# Designing a minibinder against an RNI-like protein from Conidiobolus coronatus

Target sequence: MLKNLACGMPNLQEVKIDQIEYLDASKLVAFLKANPQIRKLKTVGLEYFNEEVFKTILSSKCIVDWNIINYSDEEIEASNLPSNYSIKYLEINYDVPAPLTLKIINSCKNLKTLNLKKYMNKEHLHWSKIERRVNILK

Starting binder: DIFDAAAALAAADAPTAKDGSRRVHYVRVDGRDFRIELLFSSPDASSSSRPLSYSVTIRNLSRRRQ

The two are predicted to dock like this:
């Protein structure tokens, strides 16, 4: 009997996608949907993400910790991100575009800690539009 | 496709894994080389009766620099 290739990894808790180039976004979406139990996610390189990847991550009910690393100058567009209530710790690093950063932060409705220590676009971030119930590490 | 490889390797490694086990695999998928690392851990250090949890790290090795 052939199992679905995107079937879950039932004890998988943490995923780190490190230096992956040209990742097929639809396969990443399927993987995340097959593993709704993932609690920690680290992603390096946002230039391979489309809007559906962002929506899938933010629709999770179990991800608590998301570490975002981006080195690319490419424009990254995401609109109408869903509200997320599971992410409590968000780290945003290096060259994530400031408009996207703001949208992700504001999507995370139960965010407790926002780590921006290595974030390079602080000067472009609209700080006044961030909800004020967050401990921000600058 | 690389995610299917990670799932298969986790299923193959899980029966013999112990708390703290680290398994590293080098695989070729769609003409690209990947390093897959699995780190197994007990979710409850006071009880060893629960199934192990794990983390997976997937790294593309085919392009180290441009």
């Amino acid at each position: 009997m052939l199992k679905n290739l995107a079937c879950g990894m039932p004890n998988l808790q943490e995923v780190k996608i490190d230096q992956i180039e040209y990742l097929d976004a639809s396969k990443l979406v399927a993987f995340l949907k097959a593993n709704p139990q993932i609690r920690k996610l680290k992603t390096v390189g946002l230039e391979y993400f489309n809007e559906e990847v962002f929506k899938t991550i933010l629709s999770s009910k179990c991800i608590v910790d998301w570490n975002i690393i981006n080195y690319s100058d490419e424009e990254i567009e995401a609109s109408n991100l869903p509200s997320n209530y599971s992410i409590k710790y968000l780290e945003i690093n290096y060259d994530v575009p400031a408009p996207l950063t703001l949208k992700i932060i504001n999507s995370c409705k139960n965010l407790k800690t926002l780590n921006l220590k290595k974030y390079m676009n602080k000067e472009h971030l609209h700080w006044s539009k961030i909800e004020r119930r967050v401990n921000i590490l600058k | 496709d690389i995610f299917d490889a990670a799932a298969a390797l986790a299923a193959a490694d899980a029966p013999t894994a112990k708390d703290g086990s680290r398994r590293v695999h080098y695989v070729r998928v769609d003409g690209r080389d990947f390093r897959i690392e699995l780190l197994f851990s007990s979710p409850d250090a006071s009880s060893s009766s629960r199934p192990l949890s794990y983390s997976v790290t997937i790294r593309n090795l085919s392009r180290r620099r441009q």

The binder's third strand pairs with the target backbone between Asn11 and Asp18, ending near the target's Gln19–Tyr22 loop. Alongside, the binder's first helix faces target Met9, Leu23, Lys27, Leu28 and Phe31. Every structure and binding outcome here is computed, and none is measured. Each design adds substitutions to the incumbent, the best binder so far.

## The third strand and first helix

Flagging R59Y/N60Y, which is predicted to bind more loosely than the starting binder. Tyr59 lies against target Asp18 as Arg59 does. Tyr60 keeps Asn60's contact with target Gln19, reaches Tyr22 and adds a backbone hydrogen bond to Asp18. Elsewhere, packing on target Val15 and Ile20 disappears, which may outweigh those gains, as may losing a positive charge beside Asp18.

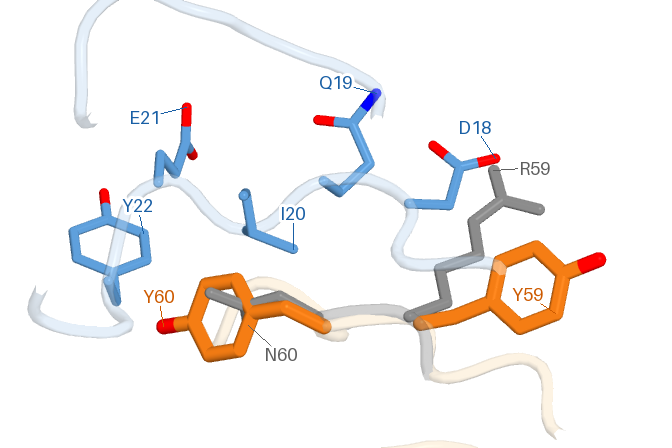
R59Y/N60Y beside target Asp18 to Tyr22, with old side chains gray, new ones orange and target residues blue. Here and below, any dashes link polar atoms that lie close in one sampled model; a bond that most other predictions lack is treated as absent in the text.

Following F3I/D4F, the complex shows weaker predicted binding. Phe3 normally packs against target Leu23, Lys27, Leu28 and Phe31, but Ile3 makes no lasting contact. Phe4 takes over that patch, giving up Asp4's hydrogen bond to the target Ala6 backbone. The patch seems to attract an aromatic ring, though supplying it from the next position apparently fits less well.

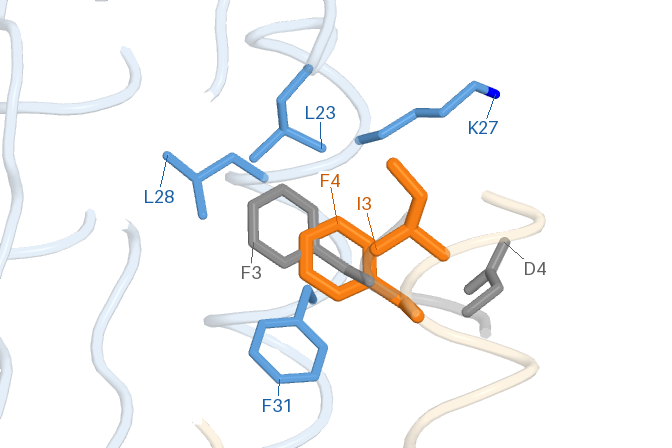
F3I/D4F with target Leu23, Lys27, Leu28 and Phe31, the old binder overlaid on the new pose.

Consider F3I/Y54L, which greatly worsens predicted binding. Ile3 reaches target Leu23 and Phe31 but misses Lys27 and Leu28. On the third strand, Leu54 keeps backbone pairing and contact with target Leu12, but lacks Tyr54's packing on Met9 and Asn11. Both substitutions shrink an aromatic side chain, so reduced burial is a plausible cause.

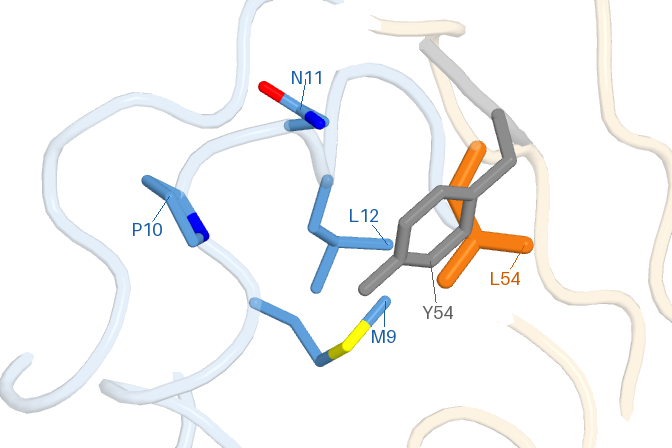
Y54L with target Met9, Pro10, Asn11 and Leu12.

Flagging A7G/R32V, predicted to be looser than the incumbent. Gly7 only grazes target Met9, where Ala7 packs, while Val32 on the second strand still meets target Tyr22. A new salt bridge from binder Arg59 to target Asp18 does not rescue the design. Glycine removes nonpolar surface and tends to destabilize helices, either of which could contribute.

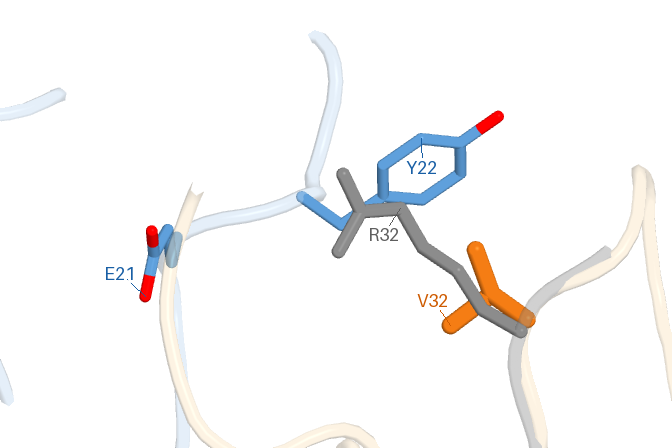
R32V with target Glu21 and Tyr22.

## Around target Glu21

Following N60Q/R65H, predicted binding improves, and this design becomes the incumbent. Where Asn60 rests on target Gln19, Gln60 packs against Ile20 and Glu21 and hydrogen bonds to both the backbone and side chain of Glu21. His65, in the binder's tail, merely brushes target Glu21 and Tyr22. Glutamine's longer reach is the likelier explanation, although neither substitution is tested alone.

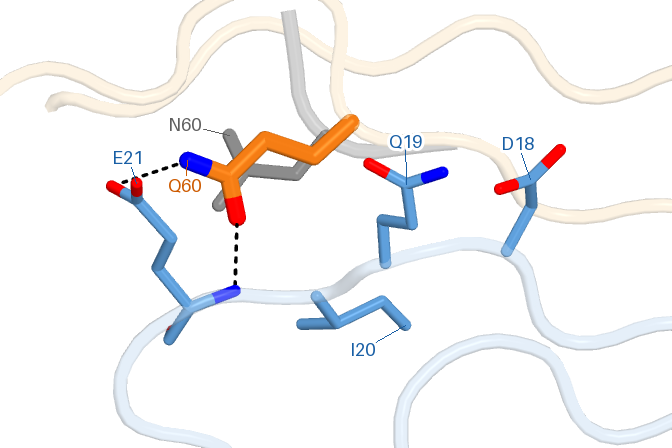
N60Q with target Asp18, Gln19, Ile20 and Glu21.

## The strand pairing and neighboring hydrophobic surface

Consider P43F/S53P, which lowers predicted affinity. Phe43 gives a binder loop a new contact with target Glu14, and Pro53 sits against target Gln13 as Ser53 does. However, binder Ala7 and Tyr54 lose contacts with target Met9, binder Phe34 leaves target Ile20, and binder Asp1 approaches the like-charged target Asp24. Proline suits strands poorly, but either substitution could cause these shifts.

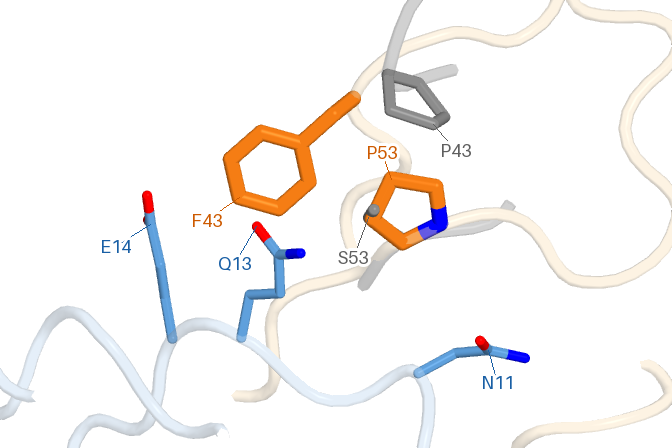
P43F/S53P with target Asn11, Gln13 and Glu14.

Flagging F3M/S53N, expected to bind less tightly than the incumbent. Of the target patch that Phe3 covers, Met3 retains only Phe31. Asn53 stays against target Gln13, while neighboring Tyr54 loses its hold on target Pro10. A flexible methionine probably fills this broad patch less well than a flat ring.

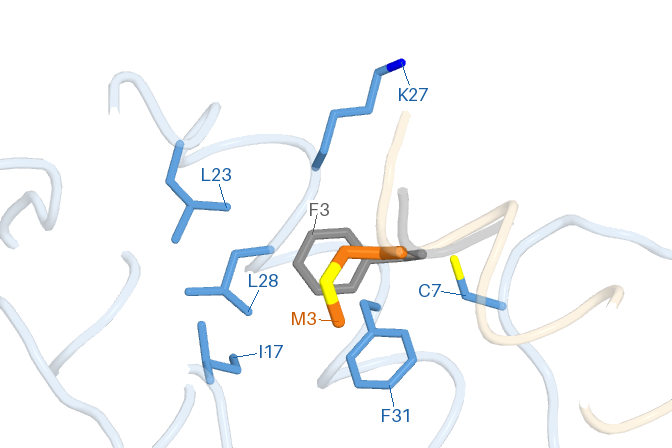
F3M with target Cys7, Ile17, Leu23, Lys27, Leu28 and Phe31.

Following A6N/S53H, modelled binding is impaired. Asn6 on the binder helix skims target Met9 and Phe31, little more than alanine manages, and His53 keeps the contact with target Gln13. Binder Tyr54 loses hydrogen bonds to the target backbone at Met9 and Pro10. Asparagine, polar and a poor helix former, may be a bad match for this nonpolar surface.

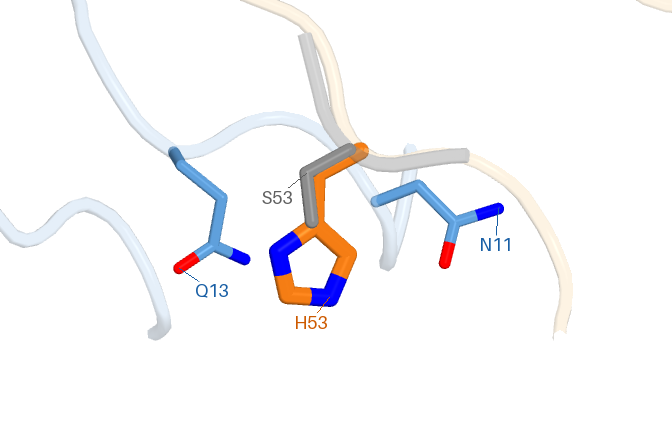
S53H with target Asn11 and Gln13.

Consider F34Y/V56L, which leaves predicted binding about the same, so the incumbent stays. Tyr34 on the second strand loses most of Phe34's contact with target Ile20, though binder Ile58 now packs there. Leu56 preserves backbone bonds to target Glu14 and Lys16 while trading Leu12 and Val15 for Met9 and Phe31. One set of hydrophobic contacts appears to replace another.

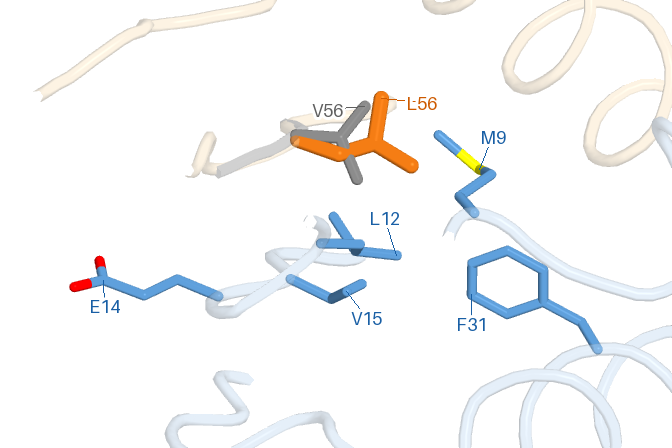
V56L with target Met9, Leu12, Glu14, Val15 and Phe31.

Flagging D1A/F3Y, a looser binder than the incumbent in the predictions. Ala1 touches target Lys27 as Asp1 does, and Tyr3 meets the same target residues as Phe3, so these contacts do not explain the decline. Removing a negative charge near the lysine, or bringing a hydroxyl into a greasy patch, could be responsible.

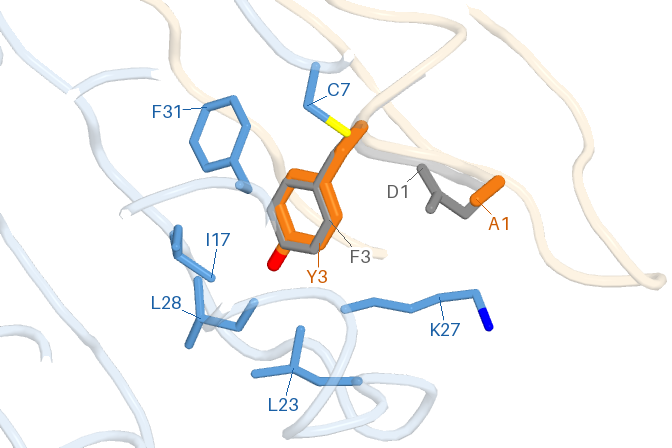
D1A/F3Y with target Cys7, Ile17, Leu23, Lys27, Leu28 and Phe31.

Following L52F/V56A, the complex shows reduced predicted affinity. Loop residue Phe52 hardly engages target Asn11, much like Leu52. Ala56 keeps the backbone bonds but loses valine's packing on target Leu12 and Val15. This suggests that the strand needs hydrophobic bulk here as well as pairing.

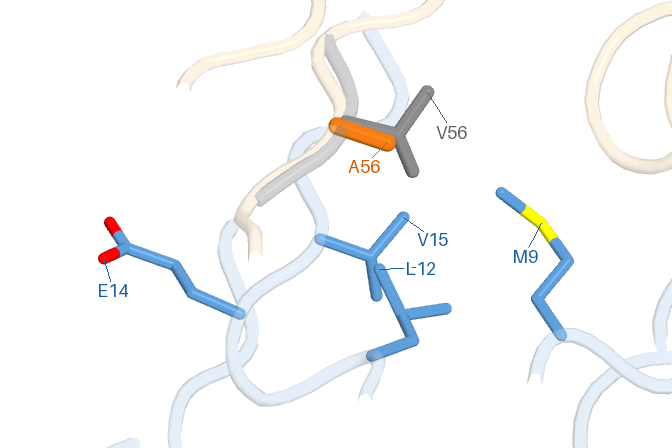
V56A with target Met9, Leu12, Glu14 and Val15.

Consider A7M/R63H, which strengthens predicted binding and is carried forward as the incumbent. Ala7 packs only on target Met9, whereas Met7 extends from the helix to Leu12 and Phe31. His63 gives up Arg63's packing and salt bridge with target Glu21, and binder Tyr54 loses contacts at target Met9 and Pro10. The added hydrophobic burial probably outweighs these losses, though Met7 is not tested separately.

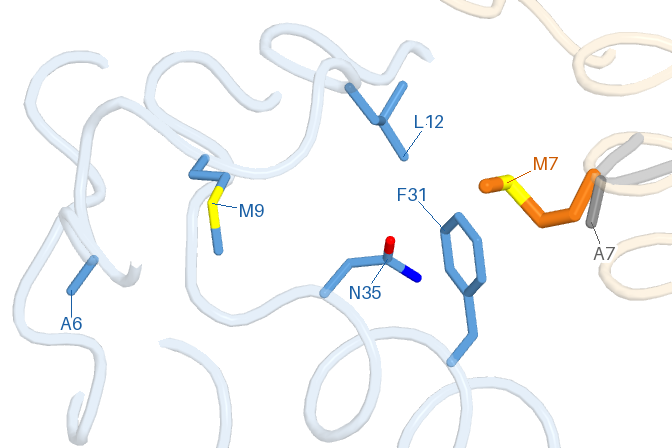
A7M with target Ala6, Met9, Leu12, Phe31 and Asn35.

## The binder's loops and central strand

Flagging P43F/S62D, predicted to be far looser than the incumbent. Phe43 gains contact with target Gln13 and Glu14, while Asp62 loses serine's faint touch on target Glu21, possibly through charge repulsion. Binder Met7, Arg32 and Phe34 also lose contacts with target Leu12, Glu21 and Ile20, respectively, suggesting a wider disturbance.

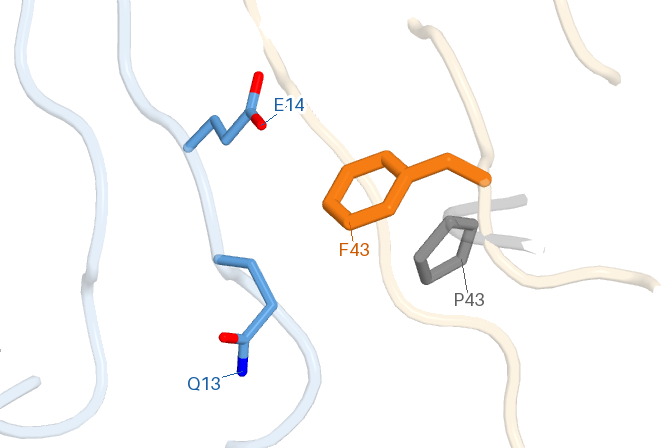
P43F with target Gln13 and Glu14, the old binder overlaid on the new pose.

Following Y54K/V56L, predicted binding is essentially unchanged, and neither substitution is kept. Lys54 abandons tyrosine's packing on target Asn11 and Leu12 for Gln13, and its backbone bonds move from Asn11 and Gln13 to Gln13 and Glu14. Leu56 stays paired and packs on target Phe31 instead of Leu12. In this setting, at least, position 54 need not be aromatic.

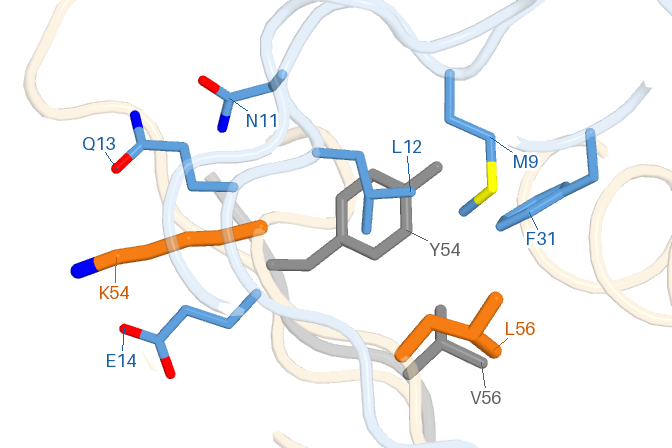
Y54K/V56L with target Met9, Asn11, Leu12, Gln13, Glu14 and Phe31.

Consider P43F/S55A, which sharply weakens predicted binding. Phe43, like proline, makes no stable contact here, and Ala55 meets target Glu14 as serine does. Yet the contacts of binder Met7, Arg32 and Phe34 with target Leu12, Glu21 and Ile20 vanish again. Every design with Phe43 fares worse, hinting that Pro43 helps shape the binder, although the substitution never appears alone.

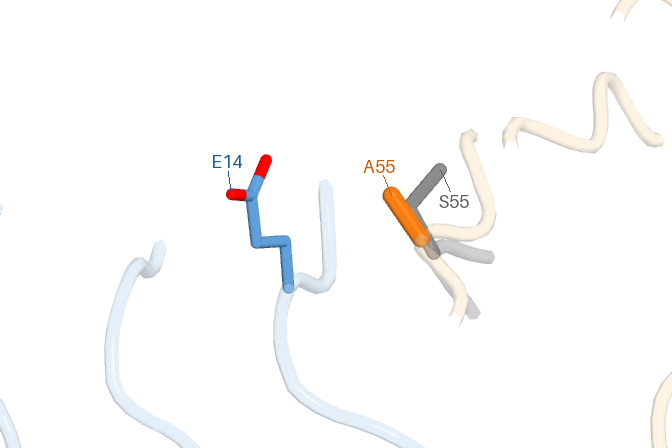
S55A with target Glu14.

Flagging V56R/S62A, expected to bind far more weakly than the incumbent. The binder has no reliably predicted position on the target, so new contacts cannot be read. Ser62 only skims target Glu21, whereas Val56 packs on target Leu12. Forcing a long, charged arginine into that hydrophobic space is the more plausible cause.

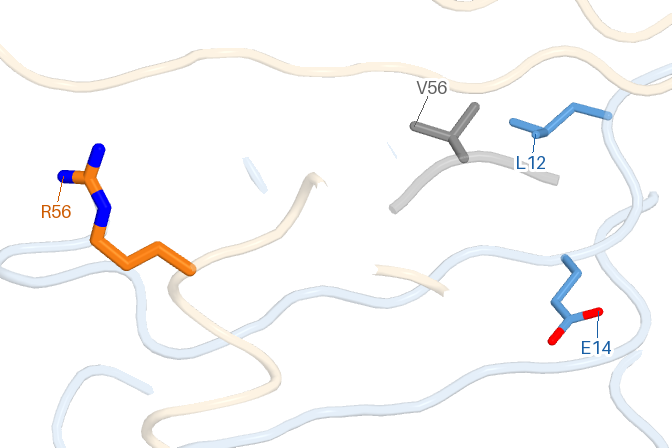
V56R with target Leu12 and Glu14, the variant overlaid on the earlier design's pose.

## What the target wants

The best design carries A7M/N60Q/R63H/R65H. It has a confidently modelled interface and is predicted to bind better than the starting binder.

Final binder: DIFDAAMALAAADAPTAKDGSRRVHYVRVDGRDFRIELLFSSPDASSSSRPLSYSVTIRQLSHRHQ

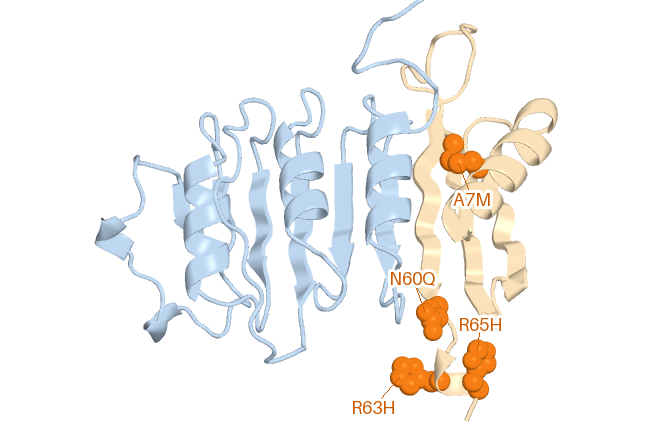
The final complex, with the target pale blue, the binder pale orange and side chains that differ from the start as orange spheres.

The predictions favor a binder strand that pairs, through positions 54, 56, 58 and 60, with the target backbone from Asn11 to Asp18. Position 56 suits a medium hydrophobic side chain, valine or leucine. At the strand's end, Gln60 supplies a polar group long enough to hydrogen bond with target Glu21, while binder Arg32 and Phe34 cover target Tyr22 and Ile20.

On the helix, they favor Phe3 against target Ile17, Leu23, Lys27, Leu28 and Phe31, and a long nonpolar residue such as Met7 against target Leu12 and Phe31.

They argue against replacing binder Phe3 or Ser53, and against glycine at 7, phenylalanine at 43, and alanine or arginine at 56. Because all substitutions come in pairs, each of these preferences remains an inference.